The starting design is a 125-residue nanobody modelled against a septum formation-related domain-containing protein from Demequina.

Target sequence: MKKWTLAALATTVLALSGCSLLGSGGTVEELQVTVGECVDEASVTEEGEQEIGVLPVVDCAEPHYAEVFHTVQLTDESFPADVVTQAEDACYGAFESYVGIDYAESIYYFTATYPTQGSWDNGDRQIACLLVGEVGEELTGSLKGAAE

Starting nanobody: DVQLVESGGGSVQAGGSLRLSCAASGKTFSIRAMGWFRQAPGKEREGVAAGITSGSYTYYADSVKGRFTVSLDNAENTVYLQMNSLKPEDTALYYCAALLEVSGFKGSPEYYDYWGQGTQVTVSS

All structures and binding outcomes here are computational estimates, and none has been measured. Numbering runs sequentially along each chain rather than by an antibody scheme.

The binder's CDR1 pairs Arg32 with target Glu88, while CDR2 rests on target Asp89, Tyr92 and Ala104, all in helices. In CDR3, Val102 lies among target Leu6, Glu88, Tyr92 and Phe110, and Lys106 hydrogen-bonds to the target backbone at Tyr103, Ser106 and Tyr108. CDR3 also touches the target's N-terminus. Each variant changes the best binder so far, the incumbent, and is compared with it.

Does changing Ser103 to Arg and Phe105 to Glu push predicted affinity up or down?

Prediction: Far down. Ser103 touches target Trp4 and Phe105 rests on target Tyr92, but the variant cannot be placed reliably. Two new charges may suit these aromatic neighbours poorly.

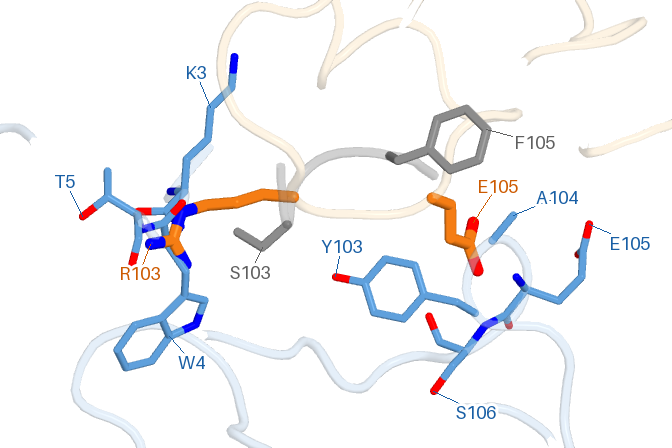
Ser103 to Arg and Phe105 to Glu, laid onto the earlier pose near target Trp4 and Tyr103, with old side chains gray, new ones orange and target residues blue. Each close-up shows one of several predicted models, with close polar atoms joined by dashes; a bond that most other predictions lack is treated as absent in the text.

Are Arg32 to Trp and Val102 to Tyr tolerated without loss of modelled affinity?

Prediction: No, affinity is lost. Trp32 touches target Glu88 but cannot reproduce arginine's salt bridge. In a shifted pose, Tyr102 meets target Ala10 and Glu88, giving up valine's contacts with target Leu6, Tyr92 and Phe110. Either loss could matter.

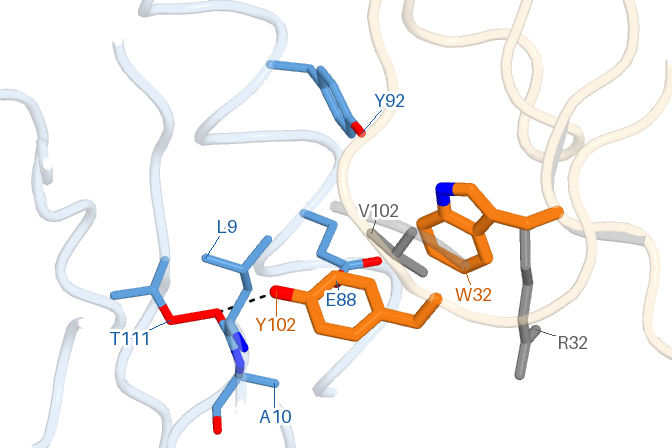
Val102 to Tyr and Arg32 to Trp near target Ala10 and Glu88, with the old binder laid onto the new pose.

Do Tyr57 to Leu, Lys106 to His and Tyr111 to Trp make the modelled binder stick better?

Prediction: No, binding worsens. His106 preserves lysine's contacts, and Trp111 stays on target Tyr109 while reaching target Glu134. Leu57 still touches target Tyr92 but loses the hydrogen bonds to target Asp102 and Ala104. Neighbouring CDR2 contacts vanish too, suggesting that this loop loosens.

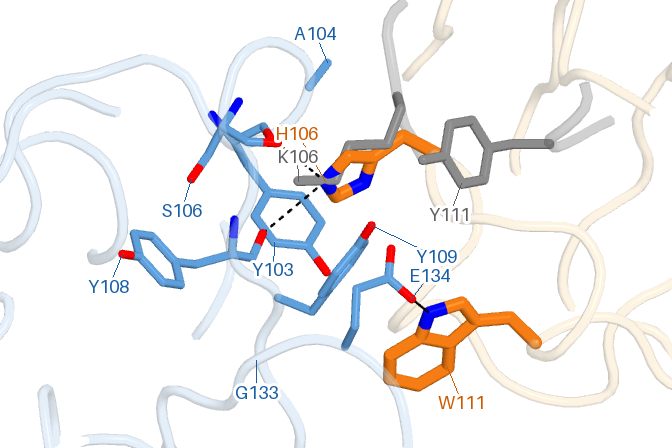
Lys106 to His and Tyr111 to Trp beside target Tyr103, Tyr109 and Glu134.

Do Ser56 to Asp, Val102 to Lys and Tyr111 to Met weaken the computed interaction?

Prediction: Yes, they weaken it. Lys102 gains a salt bridge to target Glu88, but the binder's Arg32 loses its own. Asp56 gives up serine's hydrogen bond to target Asp89, perhaps through repulsion, and Met111 keeps none of tyrosine's contacts.

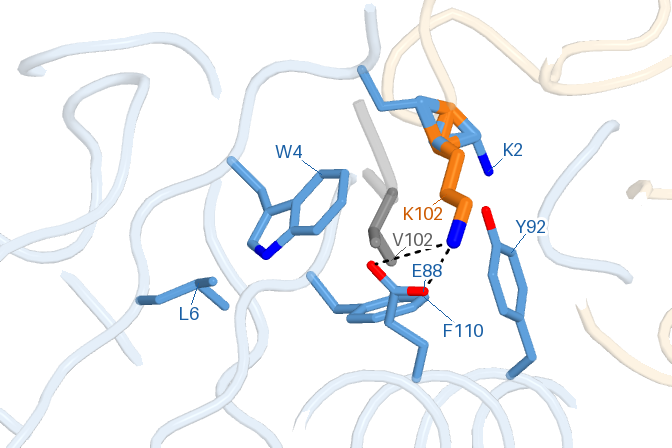
Val102 to Lys beside target Glu88, Tyr92 and Phe110.

Which way do you expect Leu99 to Phe and Lys106 to Ser to move affinity?

Prediction: Sharply down. No dependable pose emerges. Leu99 only grazes target Lys3, whereas Lys106 bonds to the backbone of three target residues. Serine is probably too short to do likewise, although Phe99 may also contribute.

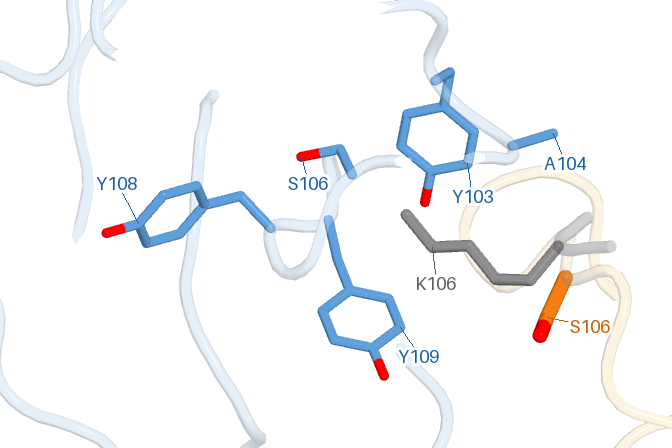
Lys106 to Ser, laid onto the earlier pose near target Tyr103, Ser106 and Tyr108.

Can the binder accept Tyr59 to His and Phe105 to Ile without losing predicted affinity?

Prediction: Yes, with affinity about unchanged. His59 keeps tyrosine's packing against target Ala104 and Glu105 and adds a hydrogen bond to target Asp102. Ile105 only brushes target Tyr92, where phenylalanine rests fully. Gain and loss may cancel, and the incumbent stays.

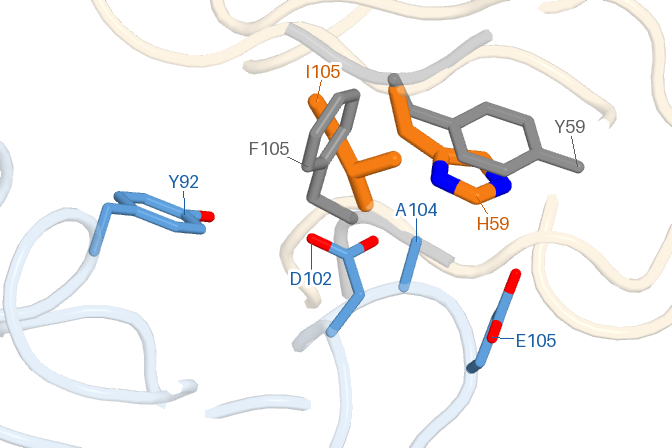
Tyr59 to His and Phe105 to Ile beside target Tyr92, Asp102 and Glu105.

Would you expect Tyr57 to Trp and Lys106 to Leu to improve binding?

Prediction: No, binding becomes much worse. The variant has no trustworthy pose to inspect. Tryptophan lacks tyrosine's hydroxyl and leucine lacks lysine's amine, so both plausibly sacrifice hydrogen bonds to the target stretch from Asp102 to Tyr108.

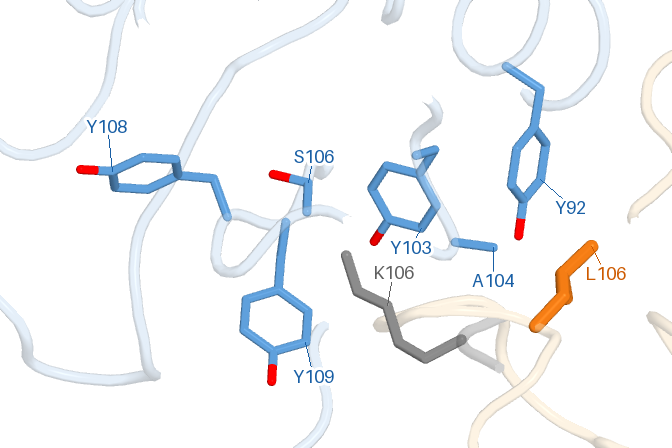
Lys106 to Leu, laid onto the earlier pose near target Tyr103, Ser106 and Tyr108.

Do Ser54 to Arg and Ser103 to Gly weaken the modelled interaction?

Prediction: No, the interaction tightens. Ser54's hydrogen bond to target Asp89 and Ser103's to target Trp4 disappear, and both replacements make only glancing contact. However, the binder shifts: its Arg32 reaches target Thr85, its Lys65 pairs with target Glu105, and its Val102 meets target Ala112. Glycine's flexibility may permit this resettling. Both changes enter the incumbent.

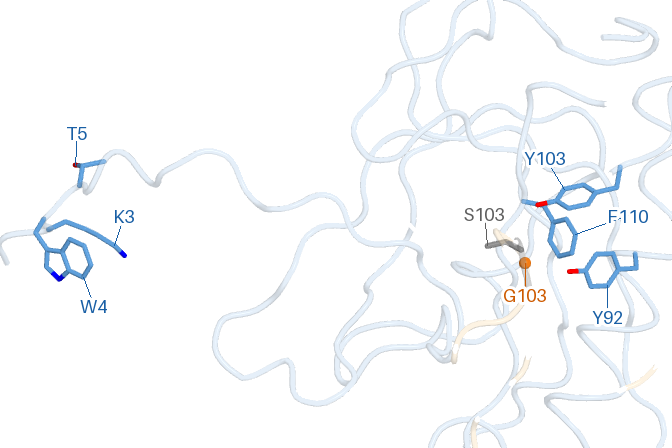
Ser103 to Gly near target Trp4, Tyr92, Tyr103 and Phe110.

Do Ile52 to Leu, Val102 to Phe and Glu110 to Ser push computed affinity up or down?

Prediction: Up. Where valine touches target Glu88 and Ala112, Phe102 adds target Val84, Phe110 and Thr111, its ring spanning helix and strand. Ser110 makes no lasting contact but removes a negative charge near target Glu134, and Leu52 stays on target Tyr92. Fuller packing and less repulsion may both help. All three changes carry forward.

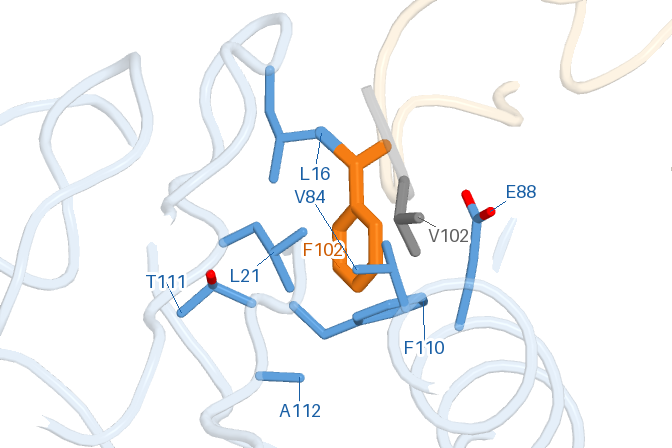
Val102 to Phe among target Val84, Glu88, Phe110, Thr111 and Ala112.

Does predicted affinity survive Leu52 to Ile and Gly103 to Asn?

Prediction: No, the loss is large. Ile52 still touches target Tyr92. Gly103's backbone bonds to target Glu88 and Tyr103, whereas Asn103 merely skims target Phe110 and Thr111, suggesting that the added side chain displaces the loop.

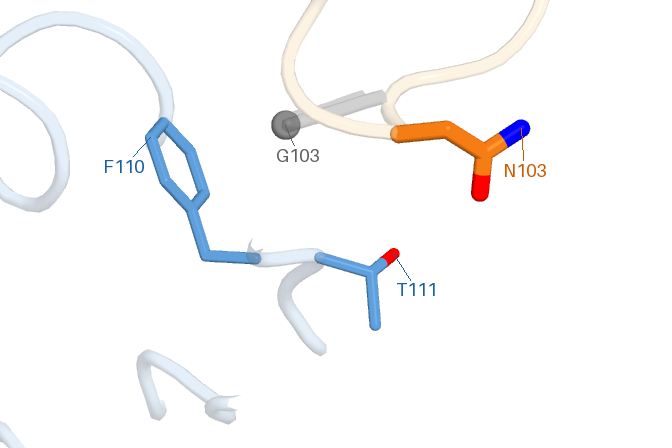
Gly103 to Asn near target Phe110 and Thr111, with the old binder laid onto the new pose.

Do Leu52 to Ile and Tyr57 to Arg give the binder a better predicted grip?

Prediction: No, a far worse one. Arg57 stays on target Tyr92 and forms a salt bridge with target Asp89, but abandons tyrosine's hydrogen bonds to target Asp102, Tyr103 and Ala104. Ile52 slips off target Tyr92. The new charge pair apparently cannot compensate.

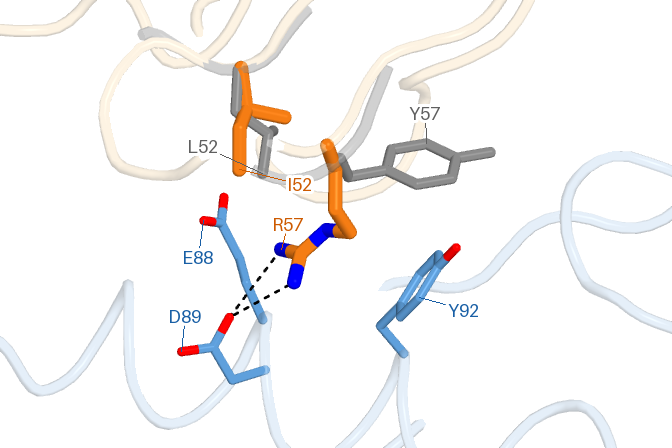
Tyr57 to Arg and Leu52 to Ile near target Asp89 and Tyr92, with the old binder laid onto the new pose.

Is the computed interaction weakened by Tyr57 to Arg and Gly103 to Asn?

Prediction: Yes, greatly. Of tyrosine's partners, Arg57 retains only target Tyr92, while Asn103 loses glycine's backbone bonds to target Glu88 and Tyr103. The binder's Arg32 also loses its salt bridge, so the disturbance reaches all three CDRs.

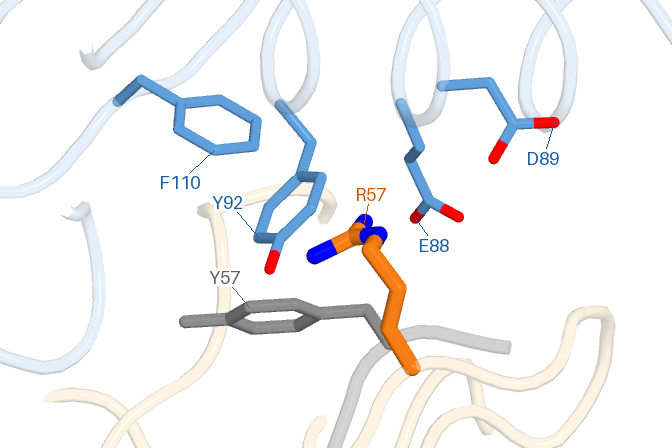
Tyr57 to Arg near target Asp89 and Tyr92, with the old binder laid onto the new pose.

Does modelled affinity rise or fall with Tyr57 to Arg, Leu99 to Asn and Gly103 to Asn?

Prediction: It falls steeply. Arg57 lies against target Asp89 and Tyr92 without tyrosine's hydrogen bonds. Asn103 finds new bonds to the target backbone at Leu6 and Phe110, but the binder's Phe102 loses target Val84 and Thr111, seemingly a poor exchange. Neither Leu99 nor Asn99 touches the target consistently.

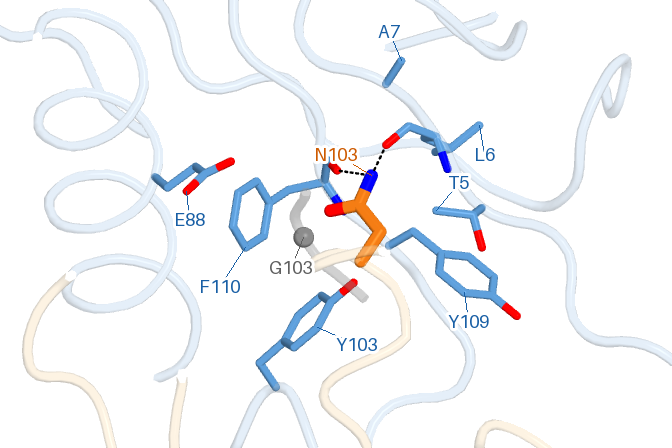
Gly103 to Asn beside target Leu6, Tyr103 and Phe110.

Are Phe29 to Ser and Tyr57 to Arg tolerated without loss of predicted affinity?

Prediction: No, much affinity is lost. Binder position 29 has no stable target contact before or after, while Arg57 again keeps only target Tyr92. This points to the loss of tyrosine's hydrogen bonds, though Ser29 could affect the shape of CDR1.

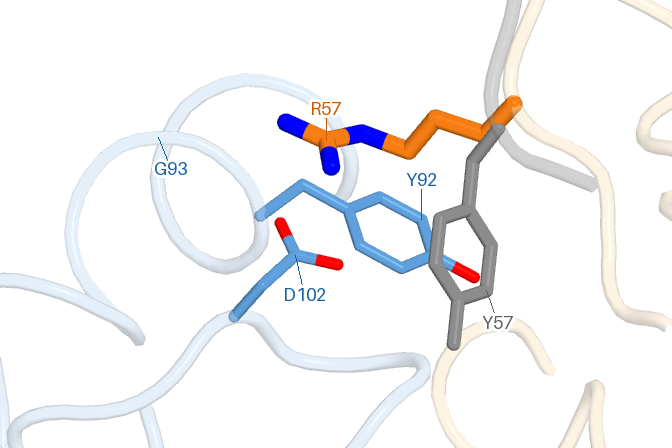
Tyr57 to Arg near target Tyr92 and Asp102, with the old binder laid onto the new pose.

Does combining Leu52 to Ile, Tyr57 to Arg and Gly103 to Asn make the modelled binder stick better?

Prediction: No, binding is far worse. Ile52 leaves target Tyr92, Arg57 trades tyrosine's hydrogen bonds for a salt bridge to target Asp89, and Asn103 forfeits glycine's backbone bonds. The changes show no sign of rescuing one another.

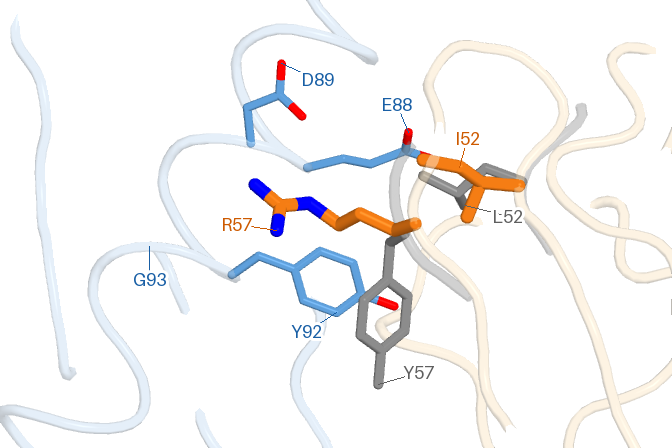
Tyr57 to Arg and Leu52 to Ile near target Glu88, Asp89 and Tyr92, with the old binder laid onto the new pose.

Do Tyr59 to Arg, Phe102 to Glu and Lys106 to Thr weaken the predicted interaction?

Prediction: Yes, severely. With no reliable pose, only the old contacts offer clues. Glu102 would replace a well-packed ring with an acid beside target Glu88, Thr106 probably cannot reach lysine's backbone partners, and Arg59 may disturb packing against target Ala104 and Glu105.

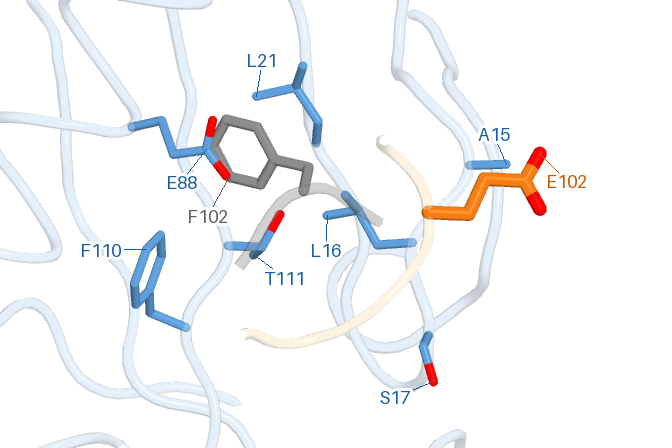
Phe102 to Glu, laid onto the earlier pose near target Glu88, Phe110 and Thr111.

The best design overall carries Ile52 to Leu, Ser54 to Arg, Val102 to Phe, Ser103 to Gly and Glu110 to Ser. It is predicted to bind far better than the start, through a confidently modelled interface.

Final nanobody: DVQLVESGGGSVQAGGSLRLSCAASGKTFSIRAMGWFRQAPGKEREGVAAGLTRGSYTYYADSVKGRFTVSLDNAENTVYLQMNSLKPEDTALYYCAALLEFGGFKGSPSYYDYWGQGTQVTVSS

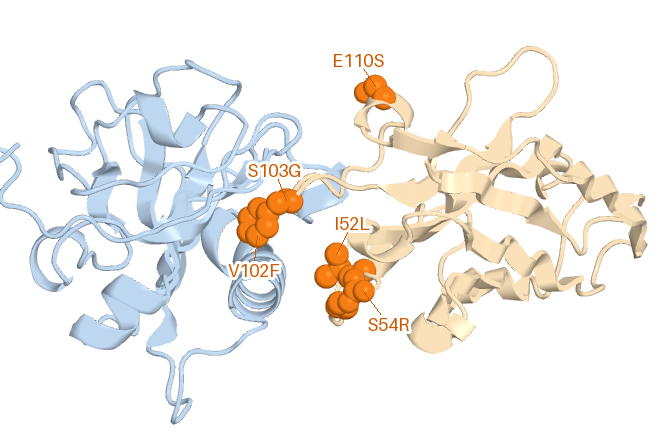
The whole final complex, with the target pale blue, the binder pale orange and side chains that differ from the start as orange spheres.

The predictions favor a binder that combines close packing with hydrogen bonds to the target's backbone, although every change comes in company and individual preferences remain inferences. In CDR2, they favor Tyr57, whose ring and hydroxyl suit target Tyr92 and Asp102 to Ala104, supported by a hydrophobic Leu52 and a tyrosine or histidine ring at 59. In CDR3, they favor a nonpolar Phe102 between the target's helix and strand, Gly103 to bring the backbone close, and a long hydrogen-bond donor such as Lys106. In CDR1, Arg32 supplies a positive partner for target Glu88.

The predictions argue against leucine, tryptophan or arginine at binder position 57, charge or a tyrosine hydroxyl at 102, larger side chains at 103, and short or nonpolar ones at 106. They also suggest keeping binder acids away from target Glu88, Asp89 and Glu134, and never trading Tyr57's hydrogen bonds for a new salt bridge.